# Substitutions in a nanobody against a DUF559 domain-containing protein

The target was a DUF559 domain-containing protein from Flavobacteriia.

Target sequence: MWKGAPASNFGLARQLRVRLTAAELLMWDKLKNKQFKGYKFRRQHPIHKFIVDFYCHELKLIIEIDGKYHDAEEQQIEDFKRSELLQFQGLHEIRFNNEEIINDIDLVLKKLTGLINSLPQP

Starting nanobody, numbered sequentially along its chain: QVQLQESGGGLVQAGGSLRLSCTTSGRTDGIAAISWFRQAPGEEREFVGAIELSSGSLYYADSVKGRFTISRDNAKNTFYLQMNSLKTEDTAVYYCAALWVNPDDLPDVSIYWGQGTQVTVSS

Computed backbone of the complex, before any changes:
């Protein structure tokens, strides 16, 4: 499945990489090359029919950078359904908004470390 | 691939104003954002504010909101930090930084720093 992801998903991922926000670029600067605690993160990684901003397979960890979108009731319902599907599959998800990342990337990394320390190790 | 030079620092009385400039040169087409940071003696570097170039979105630390304004002069590749209602607590070396992406090799991201300019606010 992972090796056979549709070409359209990989094409979309390449397109999204070209249009990354400053927050996404700053986060990637801190995660790239295994520099965050030695973990390998991938950008714009396809998982099922979703494309997630960053993914670490060793941790089963998804990092999402949310825009300022709030909250038509329908969007909240879809976000909830997505989160339940991911949790059922053993995937962990953490979300940050642009302001958190731009204004205080160090605090964001501290929060990320705290989450990682709380994850099951085996 | 990008050089940054701050200017406009100096001595100013509390309540006064000062305008810092950050002049960029080199591969400036790769700049995704310009940020301002400051560092007082014995303290960690503190975020002041940023501008995202593609969207024009502005970001400010809570400690400077309403007093500091970031703007851009595209004709000169120069970014400004207008500092109003200055307090003694604003005394620091101010740095601009560029979040730079190599236009030829995504996701090659780097951060480039200027040398800093001293701002001293006297009571």
């Amino acid at each position: 499945m992972w090796k056979g992801a549709p070409a359209s998903n990989f094409g979309l991922a390449r397109q999204l990489r070209v249009r990354l926000t400053a927050a996404e670029l700053l986060m990637w600067d801190k995660l790239k090359n295994k520099q965050f605690k030695g973990y390998k993160f991938r950008r714009q990684h396809p998982i099922h029919k979703f494309i997630v901003d960053f993914y670490c397979h060793e941790l089963k960890l998804i990092i999402e950078i949310d825009g300022k979108y709030h909250d038509a009731e329908e969007q909240q319902i879809e976000d909830f359904k997505r989160s339940e599907l991911l949790q059922f599959q053993g995937l962990h998800e953490i979300r940050f908004n642009n302001e958190e990342i731009i204004n205080d990337i160090d605090l964001v990394l501290k929060k990320l470390t705290g989450l990682i320390n709380s994850l099951p190790q085996p | 691939q990008v050089q940054l030079q701050e200017s406009g620092g100096g001595l100013v009385q509390a309540g006064g104003s000062l305008r810092l400039s950050c002049t960029t040169s080199g591969r400036t087409d790769g700049i995704a954002a310009i940020s301002w940071f400051r560092q007082a003696p014995g303290e960690e570097r503190e975020f002041v504010g940023a501008i995202e170039l593609s969207s024009g979105s502005l970001y400010y630390a809570d400690s400077v909101k309403g007093r500091f304004t970031i703007s851009r002069d595209n004709a000169k590749n120069t970014f400004y930090l207008q500092m109003n209602s200055l307090k003694t607590e604003d005394t620091a070396v101010y740095y601009c930084a560029a979040l730079w992406v190599n236009p030829d090799d995504l996701p090659d991201v780097s951060i480039y720093w200027g040398q800093g300019t001293q701002v001293t606010v006297s009571s």

Every structure and binding outcome here was predicted by computation, and none was measured in an assay.

## S110I

The first mutant replaced S110, in the nanobody's CDR3, with isoleucine. The serine had no consistent contact with the target.

This mutant was predicted to bind far worse, so the starting design remained the baseline. No reliable pose emerged, and the contacts offered no explanation. A bulkier, β-branched side chain may have disturbed the shape of the loop.

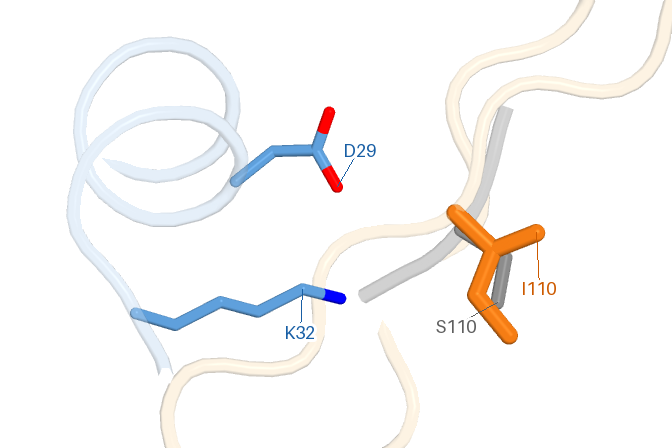
S110I is overlaid on the baseline pose near target D29 and K32, with the old side chain gray, the new one orange and target residues blue. Dashes in these pictures mark polar contacts in a single prediction; the discussion ignores those that don't recur across predictions.

## L99M

Elsewhere in CDR3, L99 rested against A22 and L26 on a target helix. Here it became methionine.

The calculation strongly disfavored the substitution and could not place the nanobody with confidence. Both side chains are hydrophobic, which suggested that this patch depended on leucine's branched shape as well as its nonpolar character.

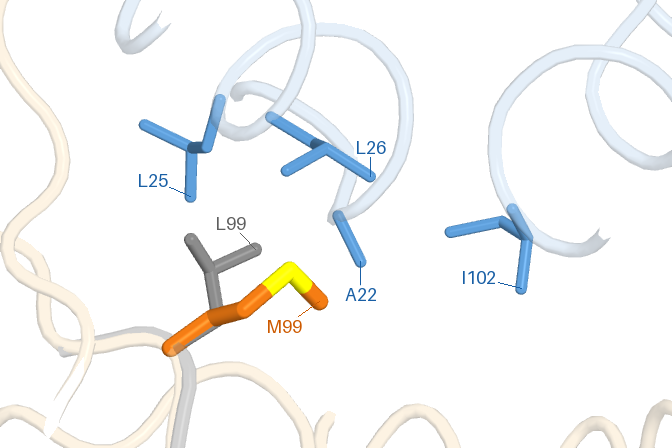
L99M is superimposed on the baseline pose beside target A22, L25, L26 and I102.

## E52V+I111V

Two valines went in together. In CDR2, E52 had leaned on target A22 and hydrogen-bonded to its backbone, while I111 in CDR3 had only grazed target L26, D29 and K30.

The result was a far poorer predicted binder, with no dependable pose. A valine side chain cannot make the glutamate's hydrogen bond, a plausible cost, although the effects of the two substitutions could not be separated.

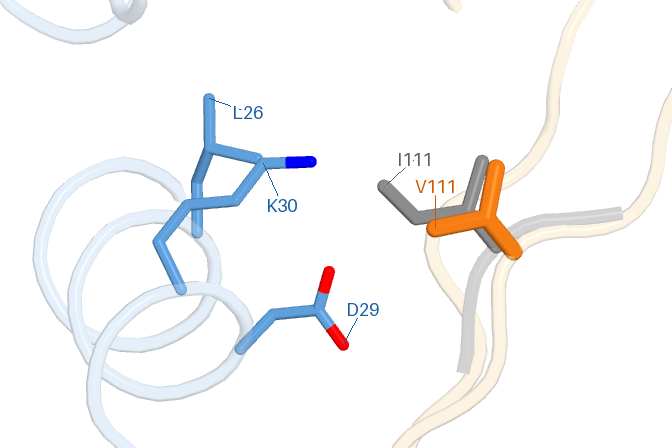
I111V is laid onto the baseline pose near target L26, D29 and K30.

## L106D

L106 of CDR3, which brushed target R17 and V18, was changed to aspartate.

Predicted binding fell sharply, and no trustworthy complex was obtained. Having an arginine nearby was not enough to make an acid welcome. The leucine's faint contacts hardly explained the loss, so perhaps it helped support the loop itself.

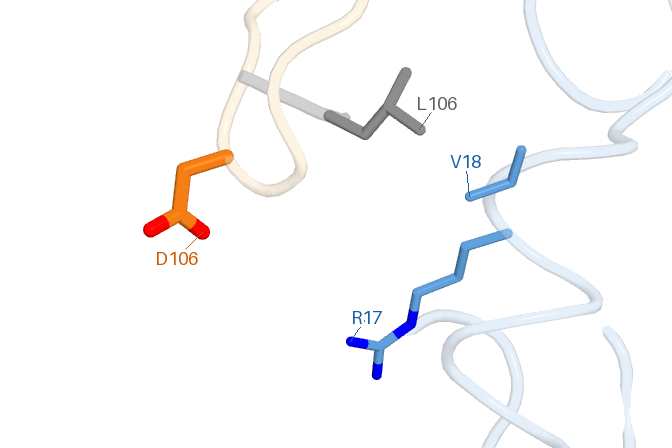
L106D is overlaid on the baseline pose beside target R17 and V18.

## A50M+P107S

This mutant put methionine in place of A50 in CDR2 and serine in place of P107 in CDR3. The alanine had scarcely reached target I102, and the proline had lain against target W28 and R43.

The modelled interface improved, and the pair became the baseline. In a shifted pose, M50 contacted both target A22 and I102, while S107 made a backbone hydrogen bond to target W28 and the nanobody's L106 made one to target R43. In exchange, the nanobody gave up Y59's contact with target N98, Y60's backbone hydrogen bond to target N103 and K65's salt bridge with target E99. Fuller hydrophobic packing and a better anchored loop probably outweighed those losses, but neither substitution could be credited alone.

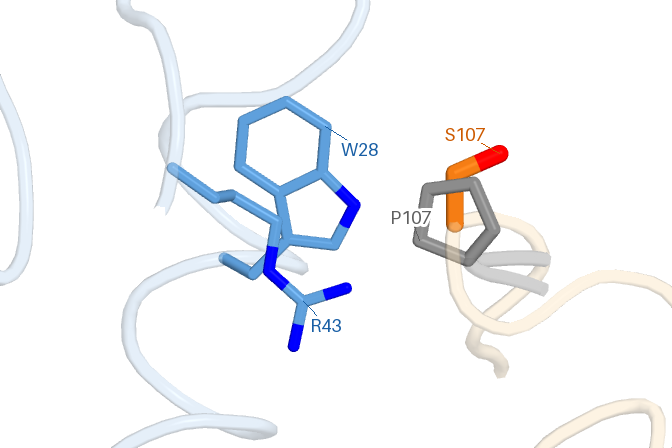
P107S is shown with target W28 and R43, the previous nanobody laid onto the new pose.

## S107D

The new S107, with its backbone hydrogen bond to target W28, next became aspartate.

This mutant was predicted to bind better and was carried forward. D107 kept the backbone bond, packed against target W28 and formed a salt bridge with target R43. Pairing a negative charge with that loop arginine was the likely source of the gain.

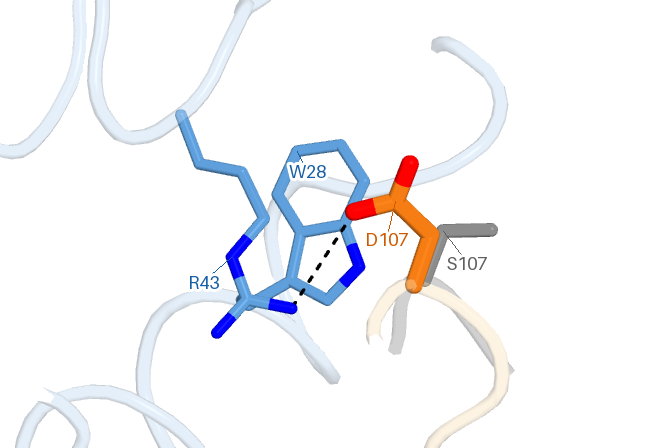
S107D appears beside target W28 and R43.

## I111T

In this baseline, I111 of CDR3 pressed against target D29. It was replaced by the smaller, polar threonine.

The calculation favored the substitution, and it joined the baseline. T111 only skimmed target D29, while the nanobody's V109 gained contact with that residue. Withdrawing a hydrophobic group from beside a carboxylate may have let the loop settle more comfortably.

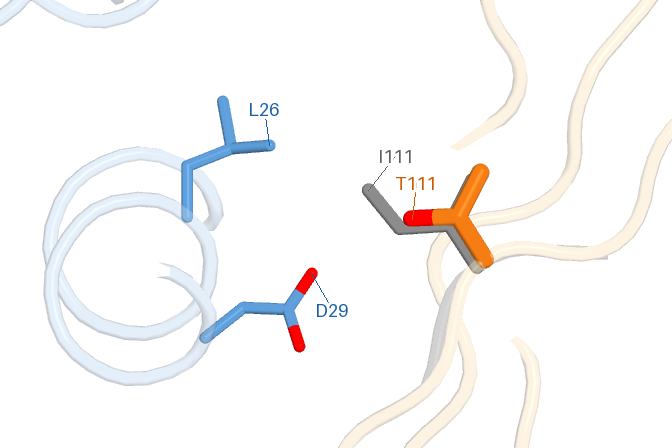
I111T is drawn with target L26 and D29.

## D107K+V109I

Two CDR3 positions changed, D107 to lysine and V109 to isoleucine. By now D107 had salt bridges with both target R19 and R43, besides its contacts with target W28. V109 lay against target L25, W28 and D29 and made a backbone hydrogen bond to target K32.

The modelled interface deteriorated, and the baseline stood. I109 preserved the valine's contacts, but K107 hardly engaged the target. The nanobody's L106 lost its bond to target R43, although its K65 regained the salt bridge with target E99. Charge reversal beside the arginines seemed the likelier cause, though it was not tested alone.

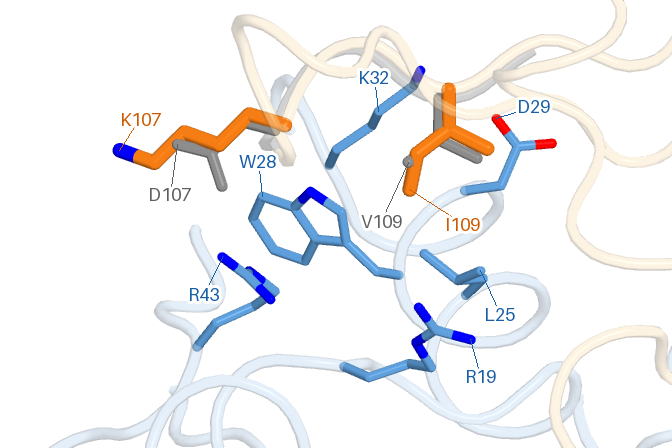
D107K+V109I is shown among target R19, L25, W28, D29, K32 and R43.

## A33L

In CDR1, A33 made only glancing contact with target A22. This mutant enlarged it to leucine.

It was a poorer predicted binder and was set aside. L33 reached target A22 and L26, and the nanobody's T111 gained a hydrogen bond to target D29. However, the pose shifted, separating nanobody Y59, L99 and V109 from target E99, A22 and L25, respectively. The added bulk apparently made its own contacts at the expense of existing ones.

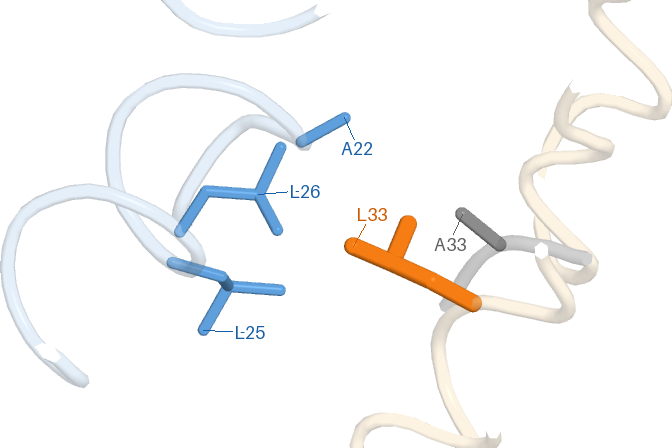
A33L appears with target A22, L25 and L26.

## L99F

L99 of CDR3, now nestled against target A22, L25 and L26, was exchanged for phenylalanine.

The mutant was predicted to bind far worse than the baseline. F99 still touched target L25 and L26 but lost A22, while the nanobody's V109 added packing against target K32. Together with the methionine result, this pointed to a snug site that suited leucine better than a longer chain or a flat ring.

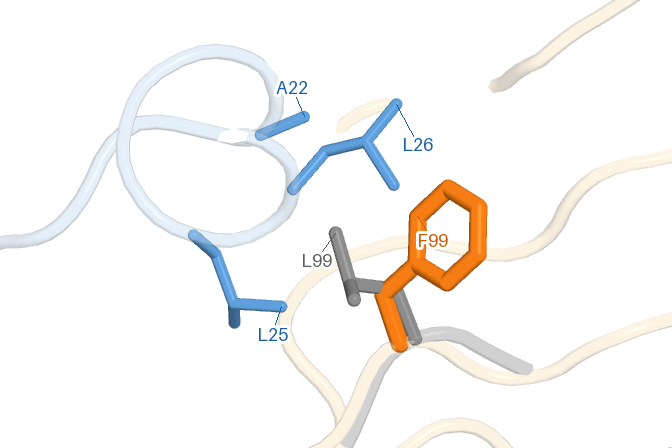
L99F is drawn against target A22, L25 and L26.

## Y59I+L106W

Isoleucine replaced Y59 of CDR2, which had rested on target E99 and I102. At the same time, tryptophan replaced L106 of CDR3, whose backbone bonded to target R43.

The pair was heavily disfavored by the calculation. W106 kept the backbone bond and added contact with target V18, while I59 held target I102 but lost E99. The missing tyrosine ring, the bulky indole or both may have been responsible.

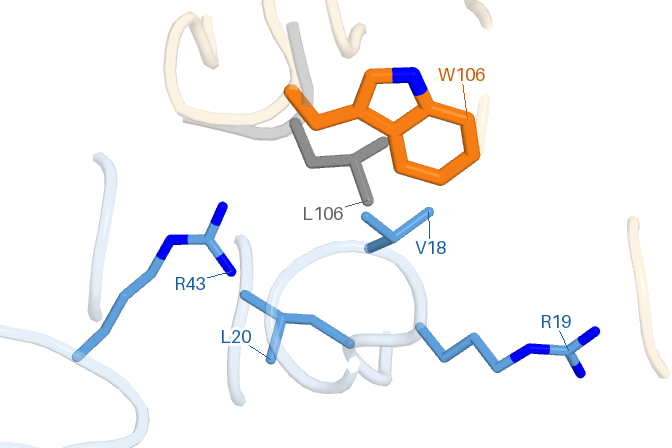
L106W is shown near target V18, R19, L20 and R43.

## Y59D

The same tyrosine, spanning target E99 and I102, was then changed on its own to aspartate.

Predicted binding worsened, so Y59 stayed. D59 retained only the contact with target I102, and the nanobody's T111 gained a hydrogen bond to target D29. Like isoleucine, aspartate was probably too short to cover both target residues, and its charge may also have been repelled by target E99.

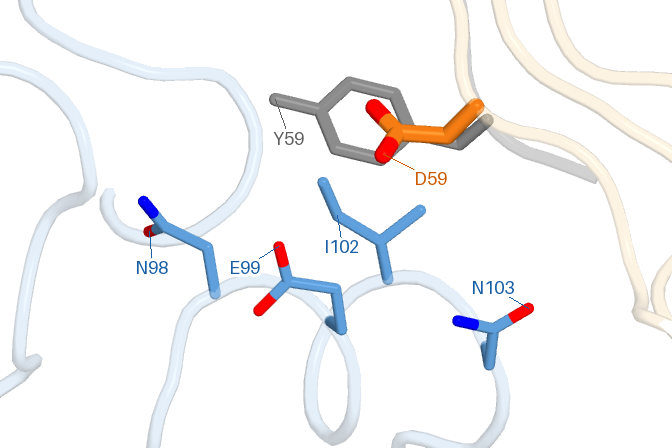
Y59D appears alongside target N98, E99, I102 and N103.

## A33W+D107S

Here A33 of CDR1, barely within reach of target A22, became tryptophan. D107 of CDR3, which engaged target R19, W28 and R43, went back to serine.

This was a much poorer predicted binder than the baseline, and its pose was uncertain. Earlier mutants made both substitutions suspect: extra bulk at position 33 had been disfavored, and serine had ranked below aspartate at position 107.

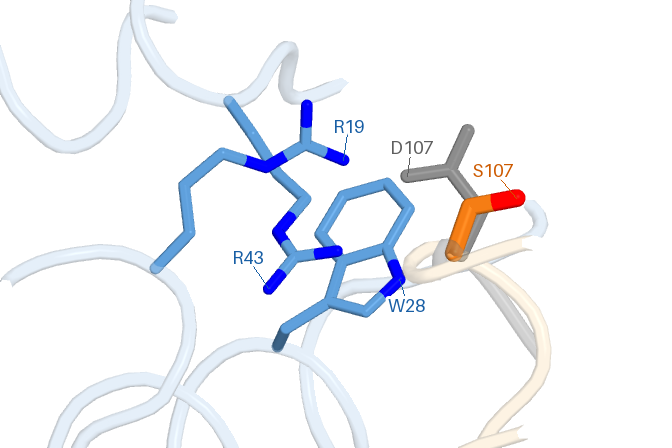
D107S is overlaid on the baseline pose with target R19, W28 and R43.

## D107W+T111N

Within CDR3, tryptophan replaced D107, the partner of target R19 and R43, and asparagine replaced T111, which lightly touched target D29.

The calculation disfavored the combination, and it was dropped. W107 kept the backbone bond to target W28 and lay against both W28 and R43, while N111 hydrogen-bonded to target D29. The salt bridges were gone, and the new contacts presumably could not make up for them, though neither substitution was isolated.

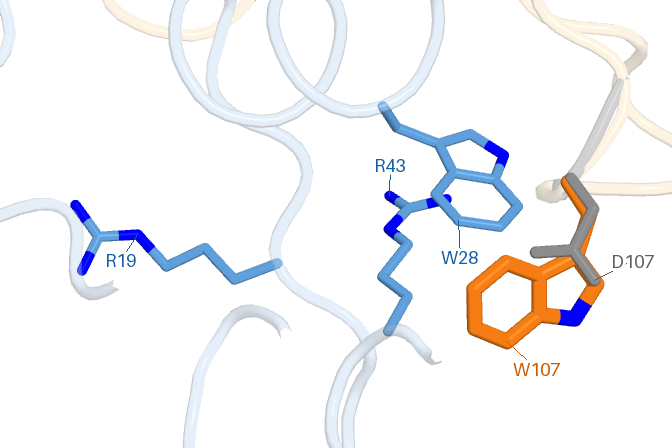
D107W is drawn with target R19, W28 and R43.

## E52W

E52 of CDR2, which touched target A22 and hydrogen-bonded to its backbone, was changed to tryptophan.

The modelled interface deteriorated severely, leaving no credible pose. Backbone NH groups at the start of a helix are good partners for a carboxylate, and target A22 sat at such a place. Tryptophan probably forfeited that interaction and may also have crowded the site.

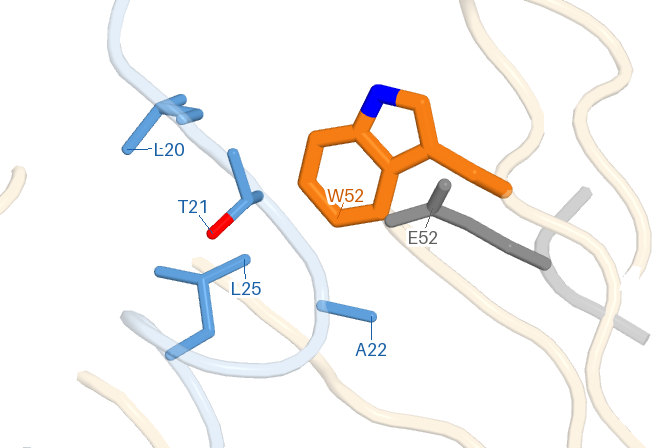
E52W is superimposed on the baseline pose near target L20, T21, A22 and L25.

## V109N

V109 of CDR3 sat against target L25, W28 and D29, with its backbone bonded to target K32. It became asparagine.

The mutant was predicted to bind worse, and valine was retained. N109 kept the bond to target K32 and the contact with target L25, even adding a hydrogen bond to that leucine's backbone, but it lost target W28 and D29. Nonpolar packing seemed to be worth more here than an extra polar bond.

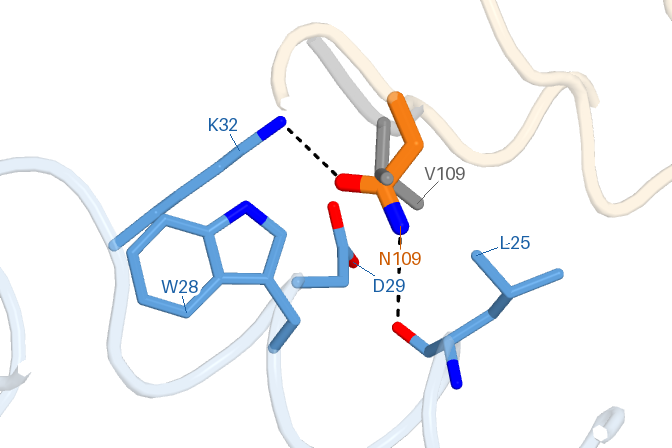
V109N is shown with target L25, W28, D29 and K32, the baseline nanobody laid onto the new pose.

## E52N+D107L

Two of the nanobody's acids were replaced. E52, bonded to the backbone of target A22, became asparagine, and D107, paired with target R19 and R43, became leucine.

The calculation ranked this mutant far below the baseline and found no convincing pose. Losing carboxylates in both CDR2 and CDR3 plausibly removed separate anchors, though the share of each was unknown.

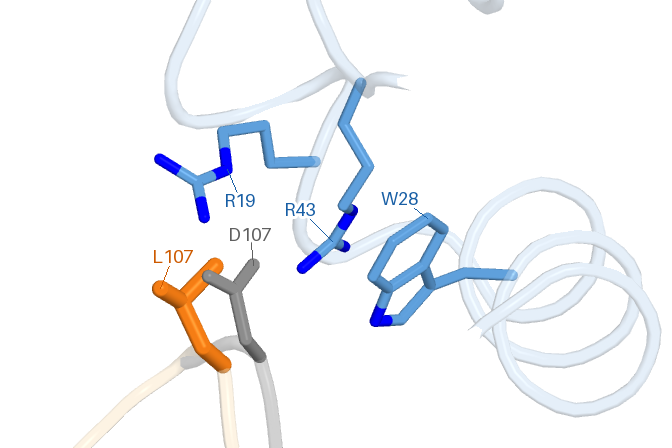
D107L is laid onto the baseline pose beside target R19, W28 and R43.

## T111R

T111 of CDR3, in slight contact with target D29, was replaced by arginine.

Predicted binding was essentially unchanged, and the baseline kept threonine. R111 lay against target L26 and formed no salt bridge with target D29. This position appeared to have room for a long polar side chain without benefiting from it.

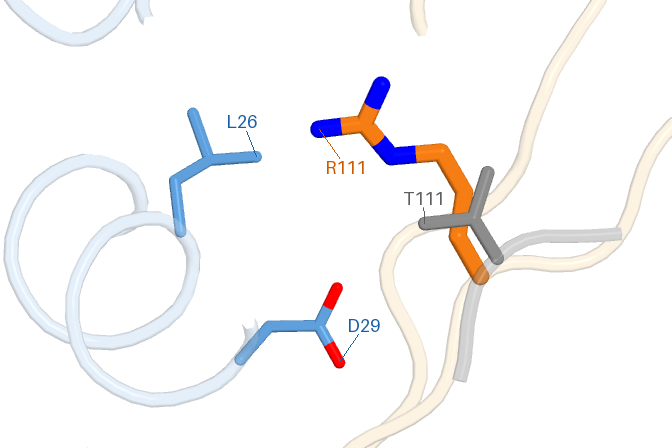
T111R appears near target L26 and D29.

## The design with A50M+P107D+I111T

The best design of the series carried A50M+P107D+I111T. It was predicted to bind far better than the starting nanobody, with moderate confidence in the modelled interface.

Final sequence: QVQLQESGGGLVQAGGSLRLSCTTSGRTDGIAAISWFRQAPGEEREFVGMIELSSGSLYYADSVKGRFTISRDNAKNTFYLQMNSLKTEDTAVYYCAALWVNPDDLDDVSTYWGQGTQVTVSS

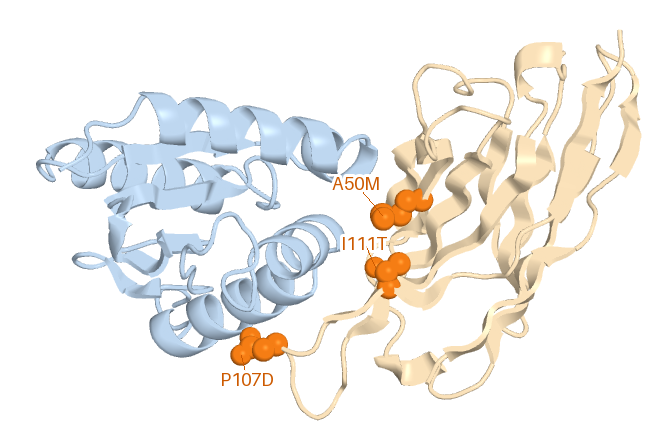
The whole final complex is shown with the target pale blue, the nanobody pale orange and the side chains of A50M+P107D+I111T as orange spheres.

What did this target want from a binder? The predictions favored well-fitted hydrophobic side chains on its helices. Nanobody L99, V101 and V109 covered the stretch bearing target A22, L25, L26 and W28. Nanobody F47, M50 and Y59 gathered around target I102, with the methionine also reaching target A22.

Around that core, the calculation preferred acids at particular nanobody positions: E52 for the backbone of target A22, and D107 for target R19 and R43. Backbone hydrogen bonds from nanobody positions 106, 107 and 109 tied CDR3 to target R43, W28 and K32. At position 111, threonine was favored over isoleucine, and arginine did about as well as threonine.

In the nanobody, the predictions argued against enlarging A33, reshaping L99, shortening Y59, making V109 polar or giving up either acid. They also disfavored S110I and L106D in the starting design, a reminder that a loop residue with little target contact was not necessarily free to change.